User: The target is a cupin type-2 domain-containing protein: MPPAKINLAEKLNQFTEHWSPKIIAPYEDYQFKLAKLKGEFVWHSHPESDEAFLVLDGVLRLDFRDGSVSVGQGEMLVVPKGVEHKPSAEFPCQVMVLVRAGTVNTGNAPVSELTSDPTASI

The starting antibody Fv, with heavy (HC) and light (LC) chains each numbered sequentially, is: VH: QVQLVQSGAEVKKPGSSVKVSCKASGYTSSYHFVHWVRQAPGQGLEWMGEILPAPGLTDYNQRFKGRVTITADESTSTAYMELSSLRSEDTAVYYCARDDGLVADVLSIWGQGTLVTVSS VL: DIVMTQTPLSLSVTPGQPASISCRSSQSLLGYLGKQALHWYLQKPGQSPQLLIYEASNRFSGVPDRFSGSGSGTDFTLKISRVEAEDVGVYYCMQSYHIRDTFGQGTKLEIK

Backbone model:
Amino acid sequence: MPPAKINLAEKLNQFTEHWSPKIIAPYEDYQFKLAKLKGEFVWHSHPESDEAFLVLDGVLRLDFRDGSVSVGQGEMLVVPKGVEHKPSAEFPCQVMVLVRAGTVNTGNAPVSELTSDPTASI
Amino acid sequence: QVQLVQSGAEVKKPGSSVKVSCKASGYTSSYHFVHWVRQAPGQGLEWMGEILPAPGLTDYNQRFKGRVTITADESTSTAYMELSSLRSEDTAVYYCARDDGLVADVLSIWGQGTLVTVSS
Amino acid sequence: DIVMTQTPLSLSVTPGQPASISCRSSQSLLGYLGKQALHWYLQKPGQSPQLLIYEASNRFSGVPDRFSGSGSGTDFTLKISRVEAEDVGVYYCMQSYHIRDTFGQGTKLEIK
């Protein structure tokens, strides 16, 4: 039997949380996740994982200590491990994230109520 | 089903502040925005601001920025809206609202409203 | 801020007759996947607002099929095919395209 395809629009319709990435598929020791973003998140980094963002809808701004990048629909950016960044979106933005399994959304920031469940899947 | 239950009506003097609570009952995560919307007597709906409770991320209507503070207590599933330096024009019903987990960015669940009366 | 303009601001309708309410936004509300970030609410007398139509044309759960929404971009319409006494109240459009939501002024519907 062939592997099942994943419809991203259908998966995006299965949750309404923001800043709470949801696992949609494994990829070796990485995971594809979907996230809905709006407003401004916190400065953080991921010491153990690169983090790829693929923008499906809207515009994601990534602030770095030495500049900022806006990533639009159909564009992507990979944040190397250890690089501090702050994501934000002025308009509701939907992204796919590829990151090592077990990576928490707040990265190296102190564990707090900000930290979402890294094992949540849909 | 998630329900939003707000604190009771308040009568306040000009220059004081009010803090209205909005408690979510039922199972829900803290990664849904809670919005605050007010309605003065005989007037339309006016969006005041929002909070994402878990991270504490807020955004405010610019006309209220500086007087409104929205907070949340994740452990009690309660959001708060505090409006300071009250004026008679702040007399209104204050609502909290959020999505129901089915459609994002839509205000499908509303609290019952809290009447705040500002009078000397 | 995205400005939402409703017309008319007041309607008086004979029961059983149709009603139509227009909402116009100061900029397009069309999202990437073809979703219109425009929603309709009804506030019945003495009640909190309730969702009627989401994303321009989808009826929310429990909303009678006499309610329909249409439109795209900047121009949207809510229609009631046959008005009933329970439809009395104030109708609001709202945009969620920008993180800072805005409402139209409201349209009061009355039975004559």

All structures and effects here are computed, not measured.

What happens to predicted affinity with LC I99E?

Expert: It falls. In CDR-L3, LC Ile99 rests against target Lys38 and Glu90 and pairs backbones with Glu90. Glutamate keeps Lys38 and hydrogen-bonds to the target's Gly39 backbone but loses Glu90, perhaps through charge repulsion.

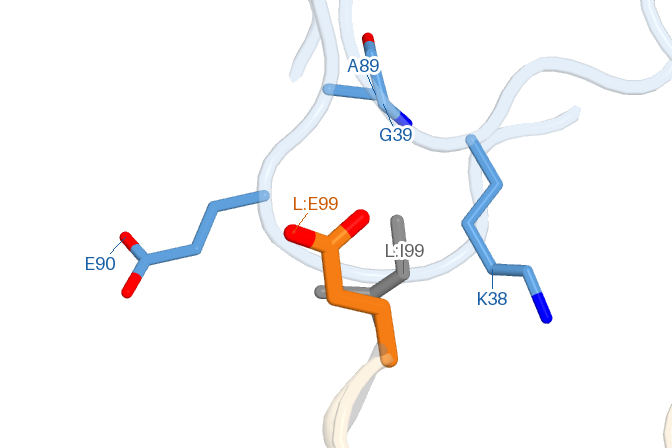
LC I99E beside target Lys38, Gly39 and Glu90, with the old side chain gray, the new orange and the target blue. In every panel, a dashed line is a polar contact in that particular model; the text goes by what most predictions agree on, which may be fewer bonds.

User: How does predicted binding shift, if at all, with HC Y31G?

Expert: It shifts sharply downward. In CDR-H1, HC Tyr31 lies against target Glu17, Trp19, Ser20 and Ser116, and hydrogen-bonds to the backbone at His18 and Glu113 through Ser116. The mutant cannot be placed reliably, but glycine has no side chain to supply that packing.

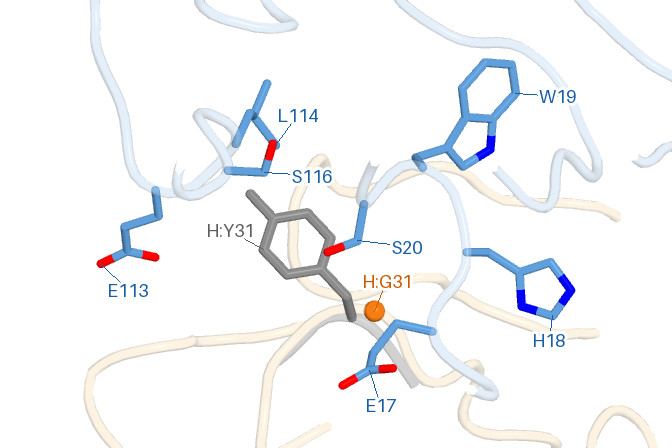
HC Y31G with target Glu17, Trp19, Ser20 and Ser116.

User: Would LC Y32D hurt the modelled grip?

Expert: No, it is predicted to improve it, making this the template. In CDR-L1, aspartate keeps tyrosine's contacts with target Asp57, adding packing against Gln73 and a hydrogen bond to the Gly58 backbone. LC Leu33 also gains target Leu56 and Asp57. These gains apparently outweigh placing two acids close together.

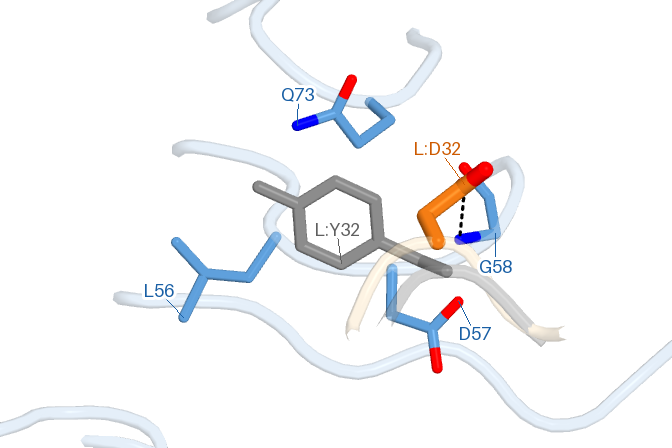
LC Y32D with target Asp57, Gly58 and Gln73.

User: Is HC Y31H plus LC D32F predicted to bind worse than the template?

Expert: Yes, far worse. No dependable structure emerges. The mutations may disturb HC Tyr31's packing and LC Asp32's bond to target Gly58, but their effects cannot be separated here.

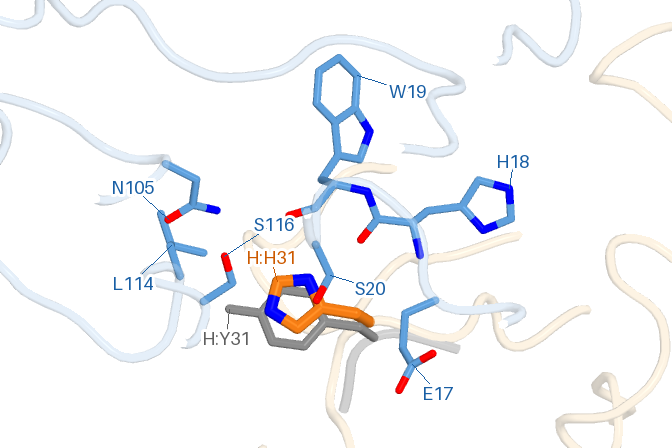
HC Y31H with target Glu17, His18 and Ser20.

User: What does HC G101H do to affinity?

Expert: Predicted affinity falls. Both residues only graze target Thr16 from CDR-H3. HC Asp99 loses its hydrogen bond to that threonine while the HC Asp100 backbone gains one, suggesting an unfavorable loop adjustment once flexible glycine goes.

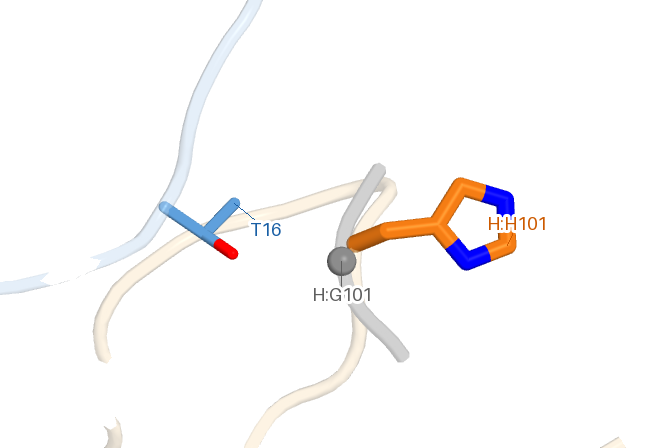
HC G101H with target Thr16.

User: How does binding shift with HC L102T plus LC G31S?

Expert: It is predicted to shift upward, and both join the template. LC Ser31 hydrogen-bonds to target Asp57, which glycine hardly reaches. HC Thr102, like leucine, only brushes target Asn13 and Thr16. The new bond is a plausible explanation, but neither mutation is tested alone.

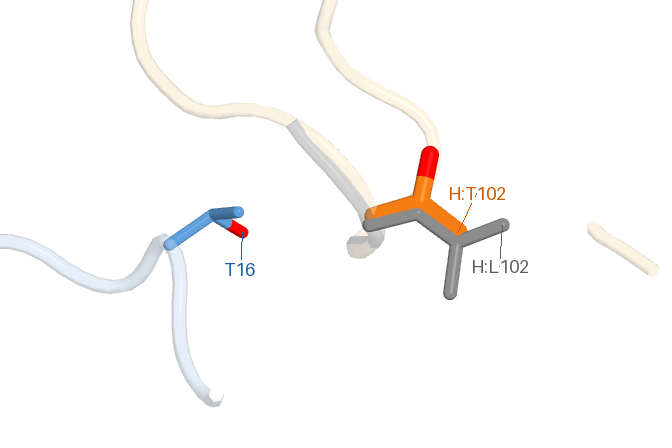
HC L102T with target Thr16.

User: Would LC H98M hurt the grip?

Expert: No, predicted binding holds about steady, and the template stays. Methionine keeps histidine's contact with target Phe91 but loses the packing and hydrogen bond with Glu90, so that bond seems dispensable.

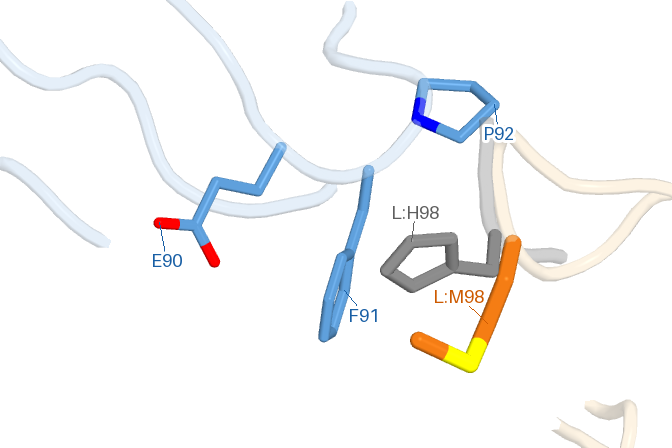
LC H98M with target Glu90 and Phe91.

User: Is HC Y31G plus LC D32F expected to bind worse than the template?

Expert: Yes, much worse. HC Gly31 retains only the backbone bond to target His18, losing all the ring's packing. LC Phe32 still meets target Asp57 and Gln73 but drops the Gly58 bond. Both losses may contribute.

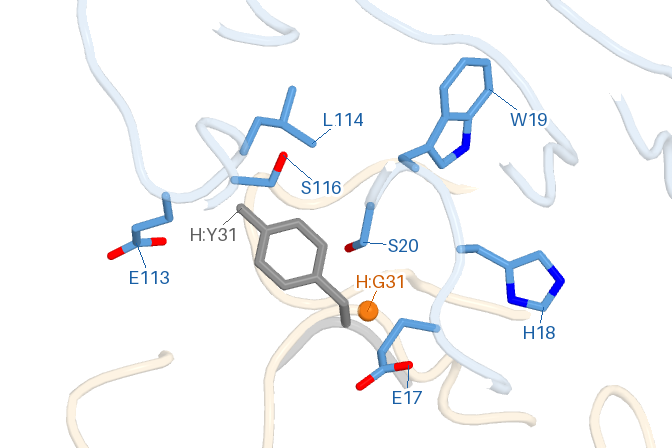
HC Y31G with target Glu17, His18 and Ser116.

User: What happens to affinity with HC P55Y?

Expert: Predicted affinity rises, and this mutant becomes the template. In CDR-H2, proline touches target Leu114. Tyrosine instead settles against target Trp19, Phe41 and Thr106 and hydrogen-bonds to Asn105. A ring with a hydroxyl probably suits this aromatic patch and its polar neighbors.

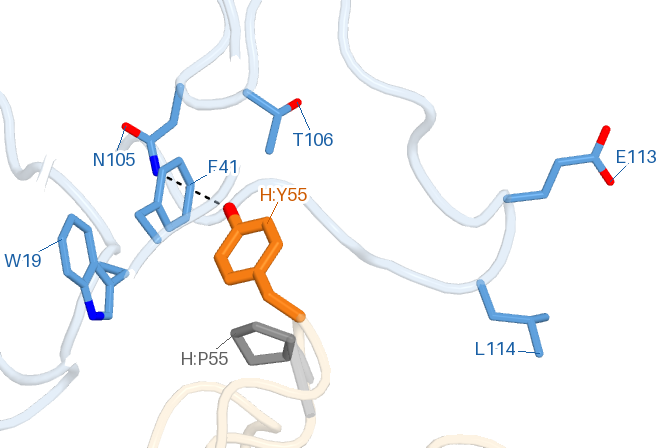
HC P55Y with target Trp19, Phe41, Asn105 and Thr106.

User: How does binding shift with LC D32F alone?

Expert: It shifts downward in the prediction. Phenylalanine keeps its backbone bond to target Asp57 and touches Gln73, but loses the Asp57 packing and Gly58 bond. This drop is milder than in either double mutant, suggesting that replacing HC Tyr31 adds harm, although the templates differ.

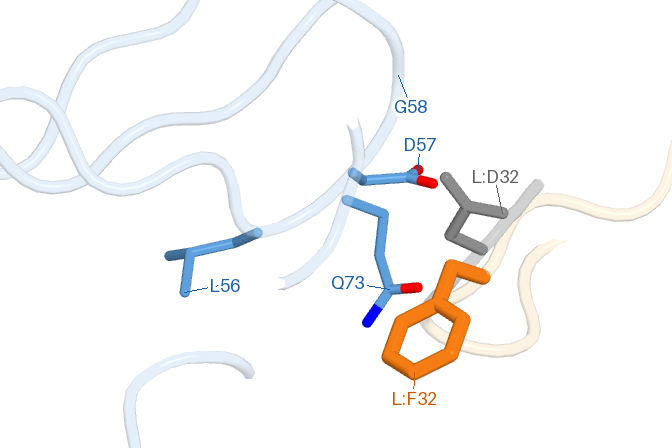
LC D32F with target Asp57, Gly58 and Gln73.

User: Would HC H32L hurt the grip?

Expert: No, modelled binding stays about level, and the template is unchanged. Leucine preserves histidine's packing against target Thr16 and Glu17 without the Thr16 hydrogen bond. New contacts, including HC Ser29 against target Glu17, may compensate.

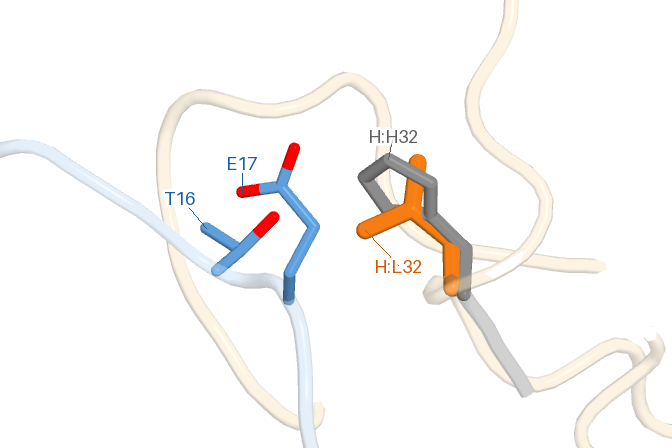
HC H32L with target Thr16 and Glu17.

User: Is the HC F33Q mutant a worse binder than the template?

Expert: Yes, it is predicted to bind worse. Both residues contact target His18 and Lys38, and glutamine even adds a hydrogen bond to His18. Phenylalanine's broad, rigid ring may fit there better than a flexible amide.

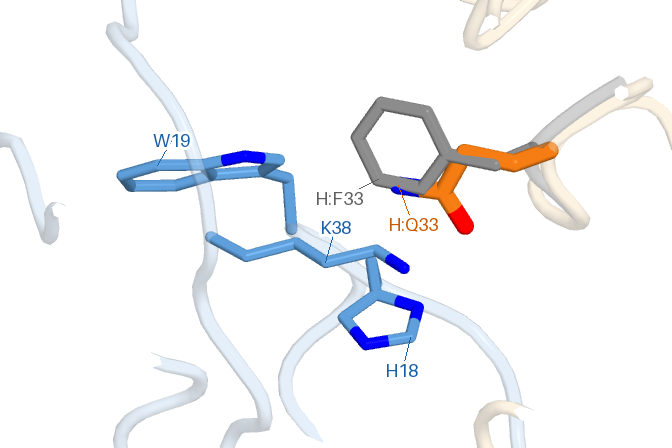
HC F33Q with target His18 and Lys38.

User: What does LC D32R do to affinity?

Expert: Computed affinity falls. Despite its opposite charge, arginine forms no salt bridge with target Asp57. It keeps only the backbone bond there, losing aspartate's packing and the bond to target Gly58. Fit seems to matter more than charge.

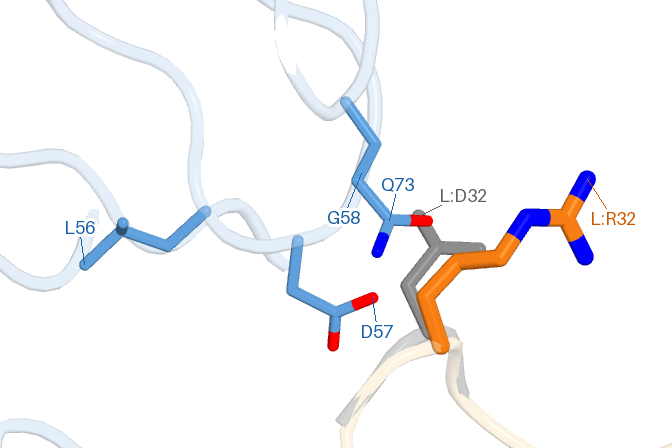
LC D32R with target Asp57, Gly58 and Gln73.

User: How does binding shift with LC H98L?

Expert: Predicted binding shifts downward. Leucine keeps target Phe91 but loses Glu90, and LC Tyr97 comes away from target Phe91. The tolerated methionine shares those losses, so the contacts do not explain the difference.

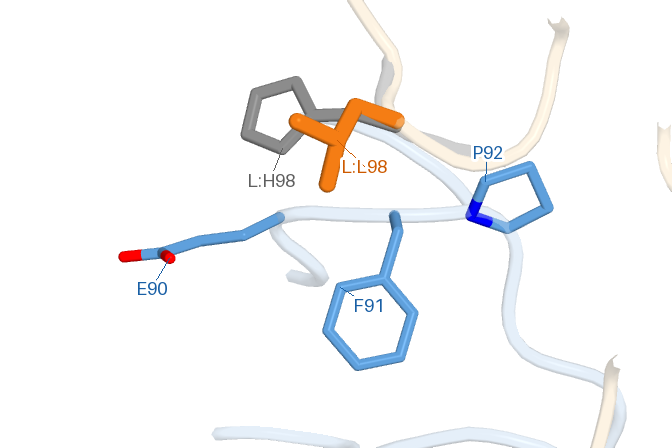
LC H98L with target Glu90 and Phe91.

User: Which design is best overall, and what does this target want?

Expert: The template carrying HC P55Y, HC L102T, LC G31S and LC Y32D is predicted to bind far better than the start, with a confidently modelled interface: VH: QVQLVQSGAEVKKPGSSVKVSCKASGYTSSYHFVHWVRQAPGQGLEWMGEILPAYGLTDYNQRFKGRVTITADESTSTAYMELSSLRSEDTAVYYCARDDGTVADVLSIWGQGTLVTVSS VL: DIVMTQTPLSLSVTPGQPASISCRSSQSLLSDLGKQALHWYLQKPGQSPQLLIYEASNRFSGVPDRFSGSGSGTDFTLKISRVEAEDVGVYYCMQSYHIRDTFGQGTKLEIK

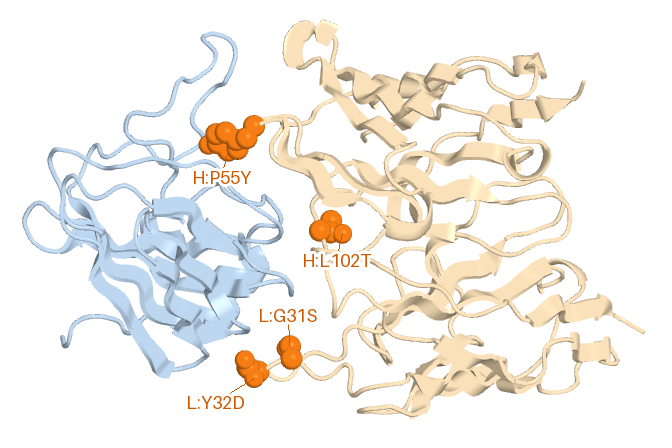
The final complex, with the target pale blue, the binder pale orange and the changed side chains as orange spheres.

The predictions favor aromatics at three positions: HC Tyr31 against target Glu17 and Ser20, HC Phe33 against target His18 and Lys38, and HC Tyr55 against target Trp19 and Phe41. Near target Asp57, they favor short polar residues: LC Asp32 and possibly LC Ser31, whose gain comes together with HC Thr102. HC Glu50 and HC Asp105 form salt bridges with target Lys38, though no mutant tests them.

HC His32 tolerates leucine, while LC His98 accepts methionine but not leucine. The predictions also favor keeping HC Gly101 and hydrophobic LC Ile99, and avoiding an acid beside target Glu90, bulky replacements for LC Asp32, and the loss of HC Tyr31 or HC Phe33.